# Reshaping a minibinder against a hemerythrin-like protein

The target is a hemerythrin-like domain-containing protein from Alphaproteobacteria.

Target sequence: MPCIILLLQTQHSRLFEAAQTLTHAAGAGSETWPGDLYAFRHLLIRHDRMERDVFQRLDVSTDDGLSRVFDDVLASQPGLDASAVAAAARRMSRIIEVHADAQETDLFPDLIESYRDSLRHQLGDHYARIPADQIELGEPAGA

Starting binder: MDESEKEEKKKKKEIRRSARKKANKMLDKYYKVLRKHGKADEETLEKYDNQFFKDYLEFRKDLKEAMK

This is the structural model for those sequences.
Amino acid sequence: MPCIILLLQTQHSRLFEAAQTLTHAAGAGSETWPGDLYAFRHLLIRHDRMERDVFQRLDVSTDDGLSRVFDDVLASQPGLDASAVAAAARRMSRIIEVHADAQETDLFPDLIESYRDSLRHQLGDHYARIPADQIELGEPAGA
Amino acid sequence: MDESEKEEKKKKKEIRRSARKKANKMLDKYYKVLRKHGKADEETLEKYDNQFFKDYLEFRKDLKEAMK
């Protein structure tokens, strides 16, 4: 069973790949791009909720979620055509890279030093077994 | 662990905490640019994006030297 650090790293890779998929599909005008947009937003929300829940448990402050950033980028566009979505997704892939690099370089080593391996694996087991939809509302009591 | 190793670990931990604070501040500043200037043309937004990425890479290079 992976520890929680590995789970979060895996999510960062999945988010980057989904952003690239959306960029390519929307940039090419592929018929799949509206579905890819929906899937990418779902992955962002899922990641933000898991990250926030985990960080709260580990007494780590959270920042704005990536889904809010993406919604802000999309809301600034004059419309949601394929070109606007491709540009927004490309920008998000760069943001995801920096988000992941900063956490993986500066935060995760501190978490590894601060928390026992057994606790980190208990958290990994917990979140690996729970579908993201159980985390999706973001309400403190609803987890 | 002797006092010298303990001191070095404490120093590196402090550097990482400072680095995380700076990285978060750089991201927050960039997010503010995107919210304020999101309606700029794409060429202008790409210039903001490229400057942010360049600044982040320089920050990472400087941090890598400090951690040696």

All structures and binding effects here are computed predictions, and none has been measured.

## Round 1

Q: What happens when the binder takes L to D at position 34 and D to N at position 49?

A: Predicted affinity decreases sharply. In the parent, here the starting design, L34 on helix 1 rests against target R91, while D49 on helix 2 forms a salt bridge with it. The mutations remove a hydrophobic side chain and neutralize the bridging charge, but the variant cannot be placed reliably, so neither can be singled out.

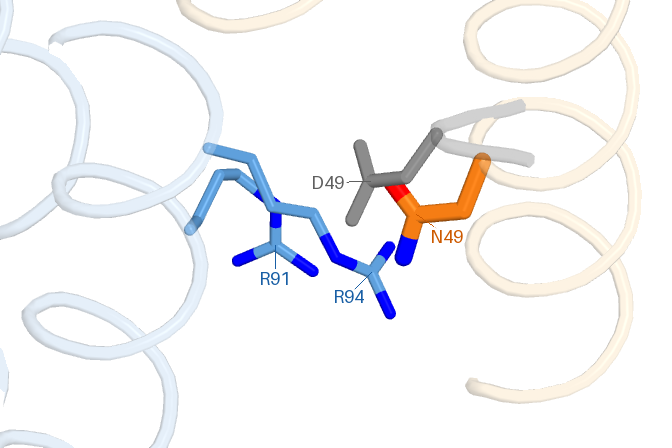
D to N at position 49, overlaid on the parent's pose near target R91 and R94, with the old side chain gray, the new one orange and target residues blue. Here and below, any dashes link polar atoms that lie close in one sampled model; some don't hold up in repeat predictions, and the text doesn't count them.

## Round 2

Q: How does the binder fare with R to E at position 16 and R to H at position 60?

A: It is predicted to bind far worse, with no trustworthy pose. In the parent, R16 on helix 1 pairs with target D110 and E113, and R60 on helix 2 with target D101 and D106. Reversing one charge and mostly removing the other probably suits this acidic patch poorly.

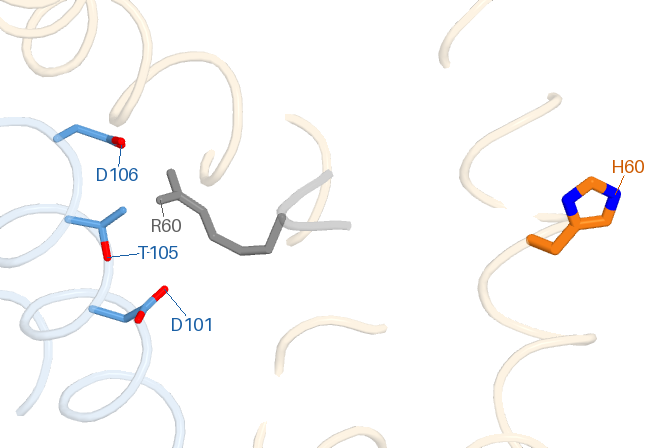
R to H at position 60, overlaid on the parent's pose near target D101, T105 and D106.

## Round 3

Q: What about A to S at position 23 with L to K at position 34?

A: The calculation strongly disfavors the pair and leaves its placement uncertain. The parent's A23, on helix 1, only grazes target A102 and D106. Lysine at 34 would bring positive charge near target R91, a plausible cost, though the serine may also matter.

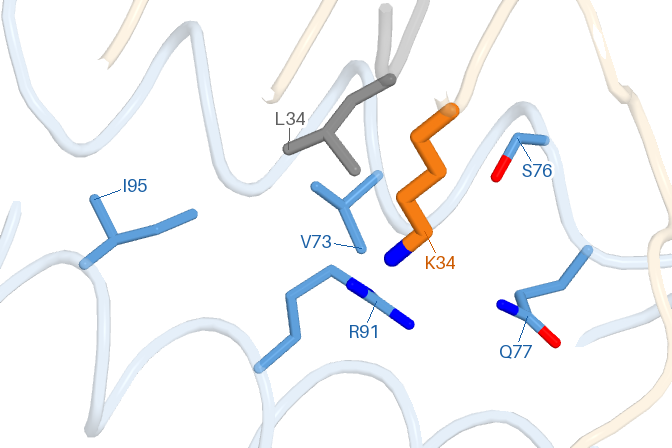
L to K at position 34, with target V73, S76, Q77, R91 and I95.

## Round 4

Q: What comes of R to L at position 20 and Y to W at position 56?

A: The modelled interaction gets much weaker. L20 on helix 1 still lies against target D106 and L107 but lacks arginine's hydrogen bond to the target S61 backbone. W56 on helix 2 keeps the contacts with target V98 and D101, while a hydrogen bond to the target A102 backbone gives way to packing. Lost polar contacts may outweigh a new bridge from binder R17 to target D110.

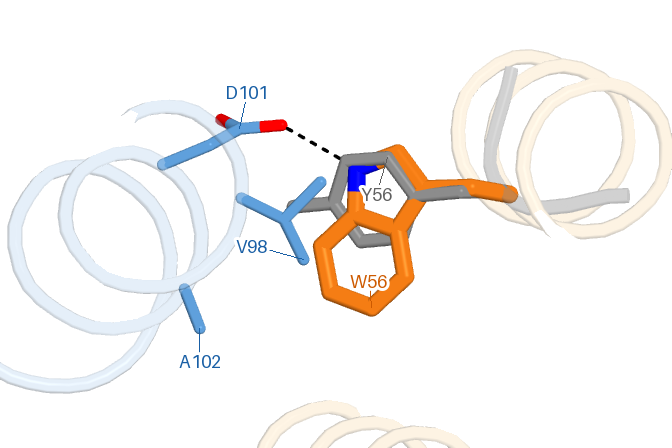
Y to W at position 56, with target V98, D101 and A102.

## Round 5

Q: How do R to K at position 16 and A to S at position 23 compare with the parent?

A: They are far inferior by the score, and no dependable pose emerges. Lysine keeps the charge but lacks the broad guanidinium group that R16 offers target D110 and E113. That may matter, although S23 also appeared in round 3 and could contribute.

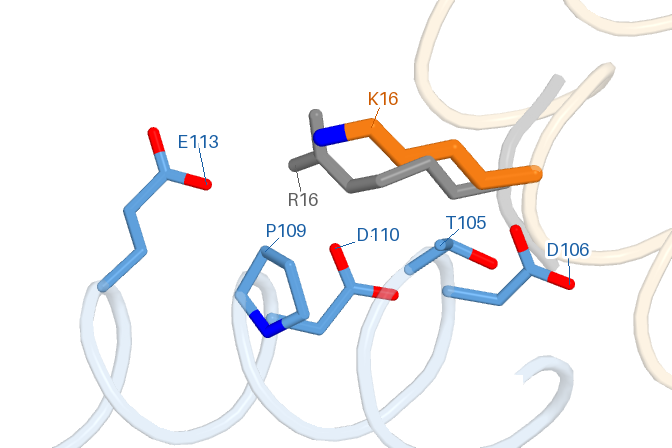
R to K at position 16, with target D106, P109, D110 and E113.

## Round 6

Q: What follows from E to L at position 42 and L to Y at position 45?

A: Predicted affinity falls steeply, and the binding geometry is unresolved. On the parent's helix 2, E42 bridges to target R90 and R91, while L45 just brushes R91. Leucine cannot pair with those charges, and tyrosine adds bulk nearby, so either could be responsible.

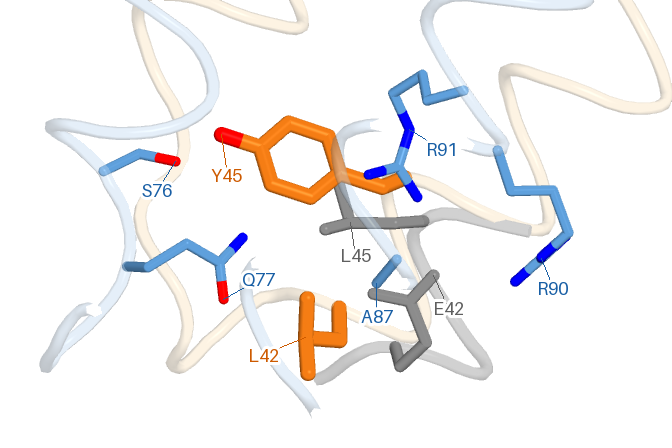
E to L at position 42 and L to Y at position 45, overlaid on the parent's pose near target S76, R90 and R91.

## Round 7

Q: What is the effect of R to W at position 20 and L to E at position 45?

A: This variant is heavily disfavored by the calculation. W20 settles against target A102, Q103 and L107 but gives up the S61 hydrogen bond. E45 gains a salt bridge to target R91, yet binder E42 loses its own. Binder R16 and R35 also lose their bridges to target D110 and D72, respectively, suggesting a wider disturbance.

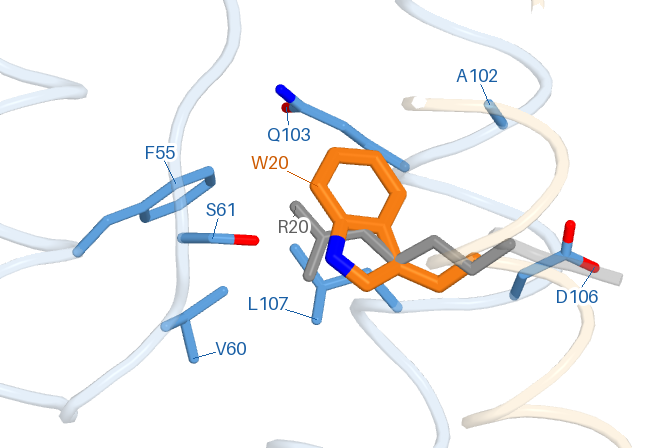
R to W at position 20, with target S61, A102, Q103 and L107.

## Round 8

Q: Where do Y to R at position 30 and R to A at position 60 leave the design?

A: It is predicted to bind much worse and has no reliable pose. The parent's Y30, on helix 1, covers hydrophobic target I95, an unlikely partner for arginine. Alanine at 60 cannot bridge to target D101 or D106. Both changes are plausible liabilities.

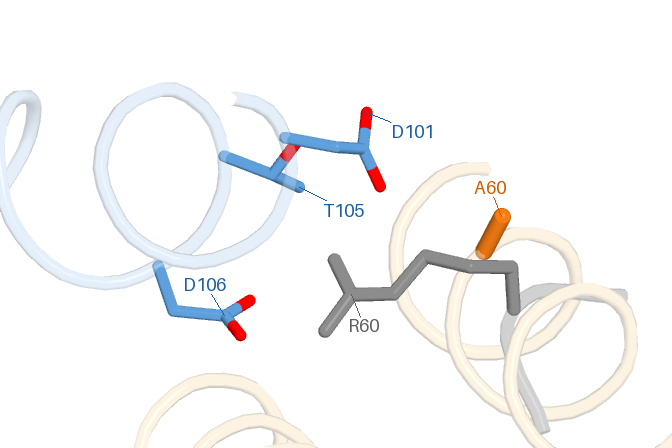
R to A at position 60, overlaid on the parent's pose near target D101, T105 and D106.

## Round 9

Q: And Y to L at position 30 with G to A at position 38?

A: The modelled interaction weakens greatly, leaving the pose in doubt. Leucine might fit target I95 differently from a flat ring. G38, in the binder's loop, hydrogen-bonds through its backbone to target S76 in the parent, and alanine may restrict that turn.

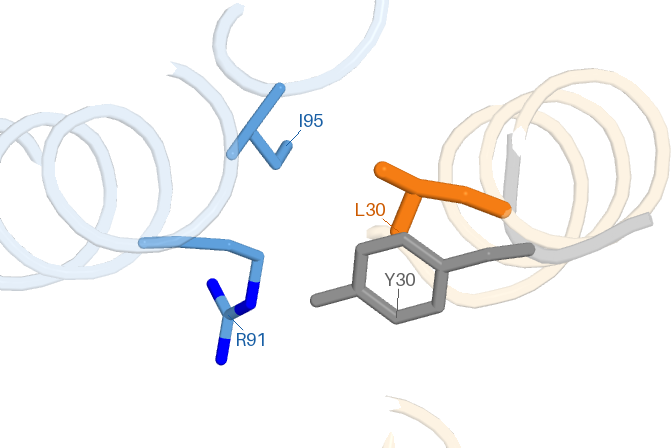
Y to L at position 30, overlaid on the parent's pose near target R91 and I95.

## Round 10

Q: What do R to K at position 20 and R to H at position 60 do?

A: Predicted affinity drops substantially, with no credible placement. Lysine may not reproduce R20's fit against target S61, D106 and L107. However, H60 is a short, mostly neutral partner for the target's aspartates and also featured in round 2, so the cause stays open.

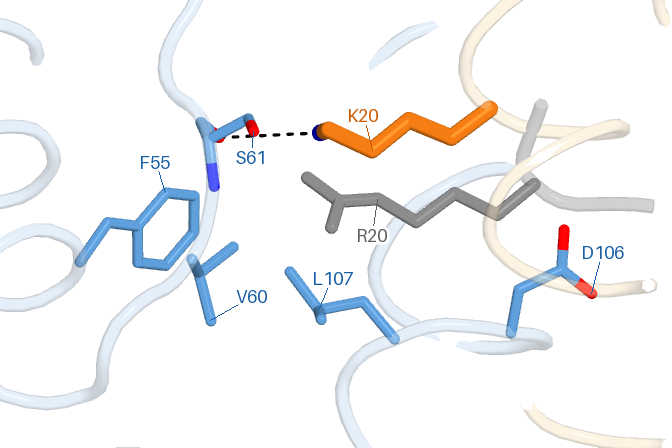
R to K at position 20, with target S61, D106 and L107.

## Round 11

Q: How does the design respond to Y to L at position 31 and D to E at position 49?

A: Predicted affinity increases, and this variant becomes the parent. L31 on helix 1 retains contact with target V69 but lets go of I95. Where D49 paired only with target R91, the longer E49 bridges to R90, R91 and R94. Binder K39 also gains hydrogen bonds to the backbone of target S76 and Q77, while binder R35 loses its bridge to target D64. Glutamate's reach is an appealing explanation, though the mutations are not tested separately.

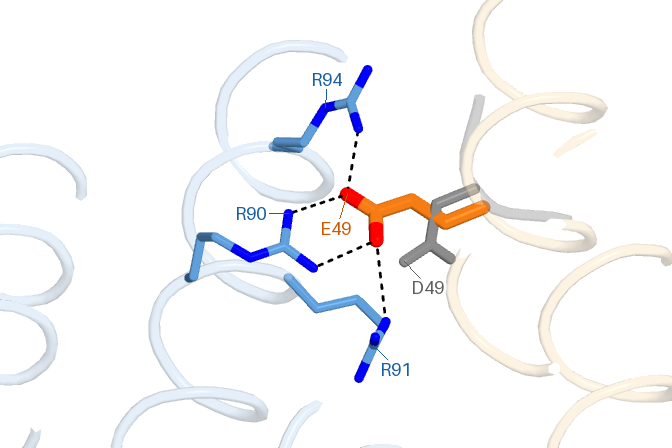
D to E at position 49, with target R90, R91 and R94.

## Round 12

Q: What results from Y to H at position 30 and F to M at position 53?

A: The pair is about level by the score, so the parent stays. H30 makes only faint contact with target I95, while M53 on helix 2 lies against target R94 and V98 as phenylalanine did. Binder R20 and K39 lose their hydrogen bonds to the target backbone and binder Y56 regains one, so gains and losses may cancel.

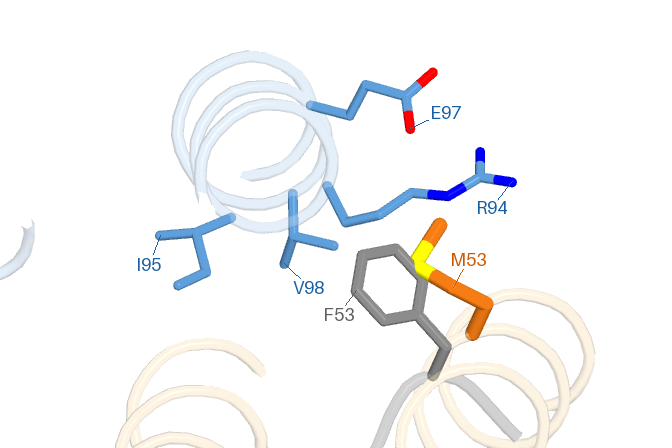
F to M at position 53, with target R94, I95 and V98.

## Round 13

Q: What happens with K to G at position 39 and E to D at position 49?

A: The binder is predicted to bind worse. G39, in the loop, keeps the backbone bond to target S76 but not the bond to Q77. D49 holds target R91 while losing R90 and R94, and binder N50 loses its hydrogen bond to R94. The shorter acid probably contributes.

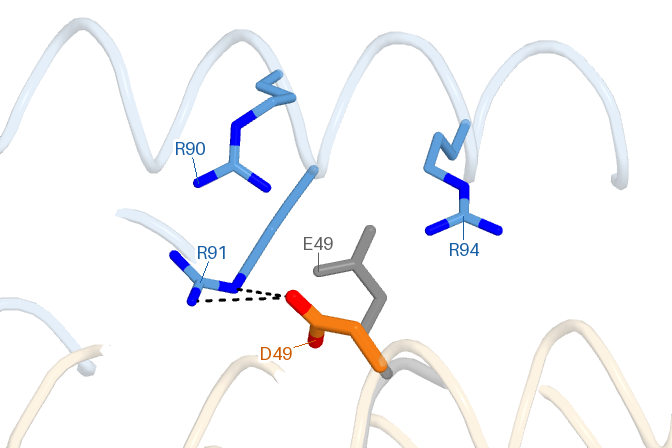
E to D at position 49, with target R90, R91 and R94.

## Round 14

Q: How do R to N at position 35 and R to K at position 60 fare?

A: The modelled interaction gets weaker. Neutral N35 on helix 1 loses arginine's salt bridge and scarcely reaches target D72. K60 preserves the bridges to target D101 and D106 and adds a hydrogen bond to T105, making position 35 the likelier cause.

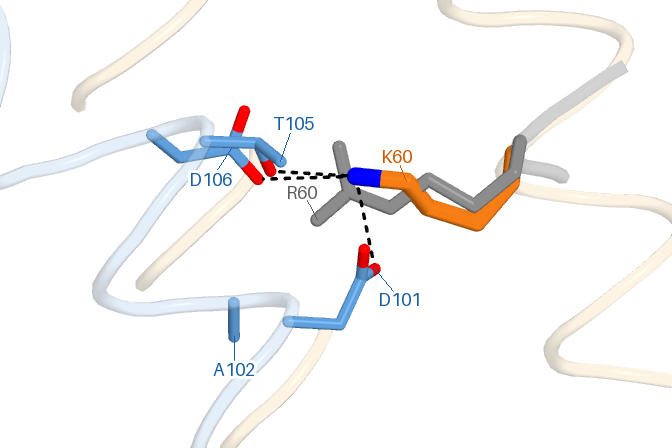
R to K at position 60, with target D101, T105 and D106.

## Round 15

Q: What about R to G at position 16 and Y to D at position 56?

A: The result is far inferior by the score, with an undetermined pose. Glycine removes the side chain that bridged to target D110 and E113, and may loosen the helix. Aspartate at 56 replaces a ring resting on target V98 and would probably repel target D101.

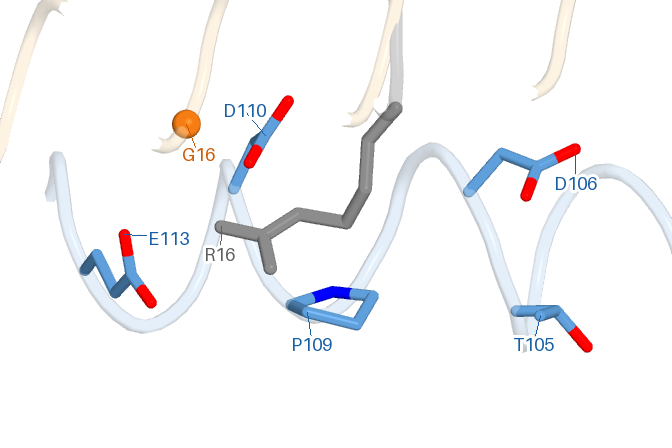
R to G at position 16, overlaid on the parent's pose near target D106, P109, D110 and E113.

## Round 16

Q: What comes of R to K at position 16 and E to R at position 42?

A: Predicted affinity decreases markedly. K16 only skims target D106 and D110, with no salt bridges. R42 loses the bridges to target R90 and R91, whose charge it now shares, and just grazes target P78. Losing charge pairs at both ends of the interface likely explains the drop.

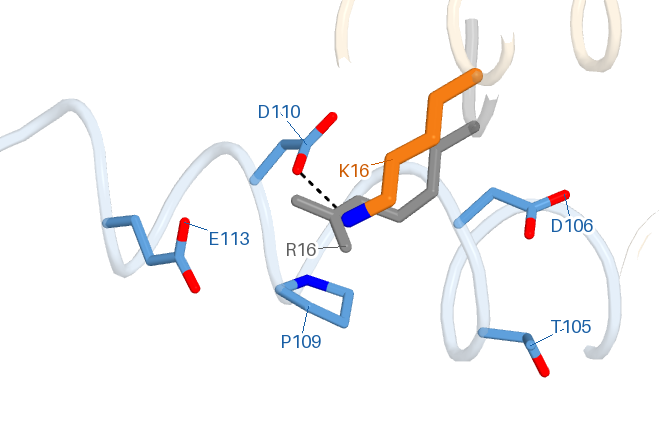
R to K at position 16, with target D106, P109, D110 and E113.

## Round 17

Q: How does the binder do with E to K at position 49 and R to L at position 60?

A: The calculation strongly disfavors it and finds no convincing pose. Lysine would face target R90, R91 and R94 with a like charge, while leucine offers no charge to target D101 and D106. Either mismatch could be costly.

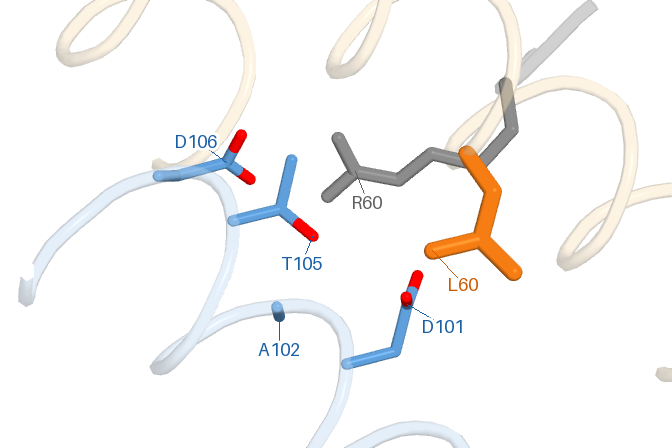
R to L at position 60, overlaid on the parent's pose near target D101, T105 and D106.

## Round 18

Q: What is the effect of L to I at position 31 and E to D at position 49?

A: The variant is inferior by the score. I31 touches target V69 as leucine did. D49 bridges to target R90 and R91 but misses R94, and binder N50 again loses its bond to R94. Together with round 13, this suggests that reaching R94 matters.

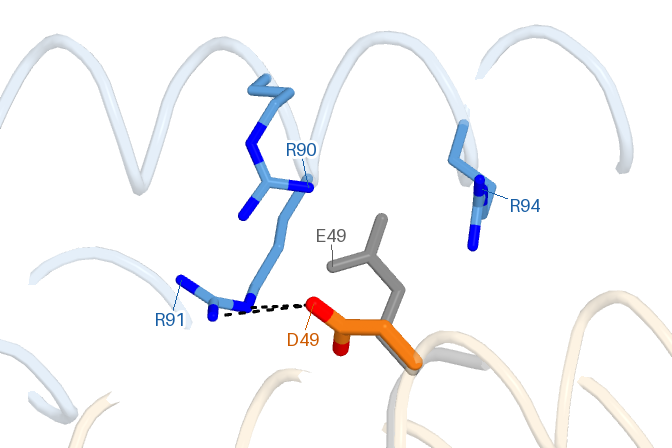
E to D at position 49, with target R90, R91 and R94.

## Round 19

Q: What follows from L to I at position 27 and F to M at position 53?

A: The modelled interaction gets stronger, and both mutations are kept. On helix 1, the parent's L27 hardly meets target I95, whereas I27 nestles against I95, V98 and H99. M53 stays on target R94 and V98, and binder F52 gains contact with target R94 and I95. Tighter packing seems to outweigh losses such as binder R16's bridge to target E113. Round 12 included M53 without a gain, which hints at I27 but does not isolate it.

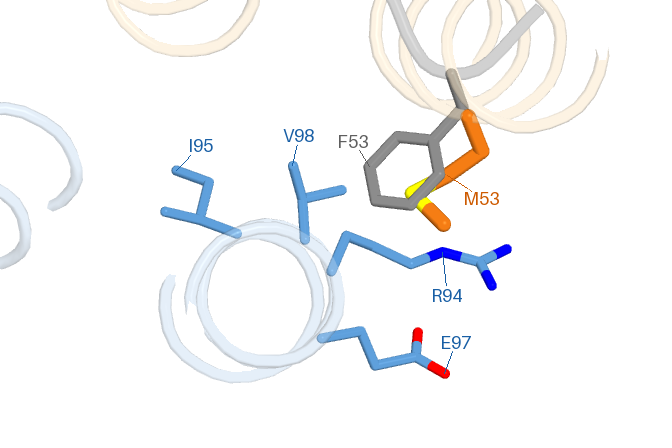
F to M at position 53, with target R94, I95 and V98.

## What the predictions favor

The best design comes from round 19 and is predicted to bind far better than the starting binder, with a confidently modelled interface. It carries L to I at position 27, Y to L at position 31, D to E at position 49 and F to M at position 53.

Final binder: MDESEKEEKKKKKEIRRSARKKANKMIDKYLKVLRKHGKADEETLEKYENQFMKDYLEFRKDLKEAMK

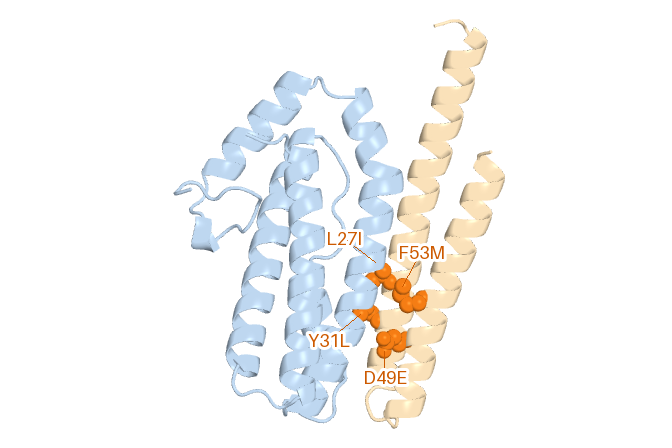
The final complex, with the target pale blue, the binder pale orange and side chains that differ from the start as orange spheres.

Because mutations came in pairs, the preferences at individual positions are inferences. In the middle of the interface, the predictions favor close hydrophobic packing. Binder I27, Y30, F52, M53 and Y56 cover the patch around target I95 and V98, with Y56 also hydrogen-bonding to target D101. Binder L31 and L34 meet target V69 and V73.

Around that center, they favor opposite charges with enough reach. Target R90, R91 and R94 call for acids at binder positions 42 and 49, preferably glutamate at 49. The target's acidic residues call for arginine at binder positions 16 (to D110), 20 (to D63 and the S61 backbone), 35 (to D72) and 60 (to D106), although lysine at 60 can keep the salt bridges.

The calculations argue against replacing R16 or R20, even with lysine, and against neutralizing or reversing the charges at 35, 42, 49 and 60. They also caution against shortening E49 or putting charged side chains at binder positions 30, 34 and 56, where the favored design uses rings and leucine to pack against the target.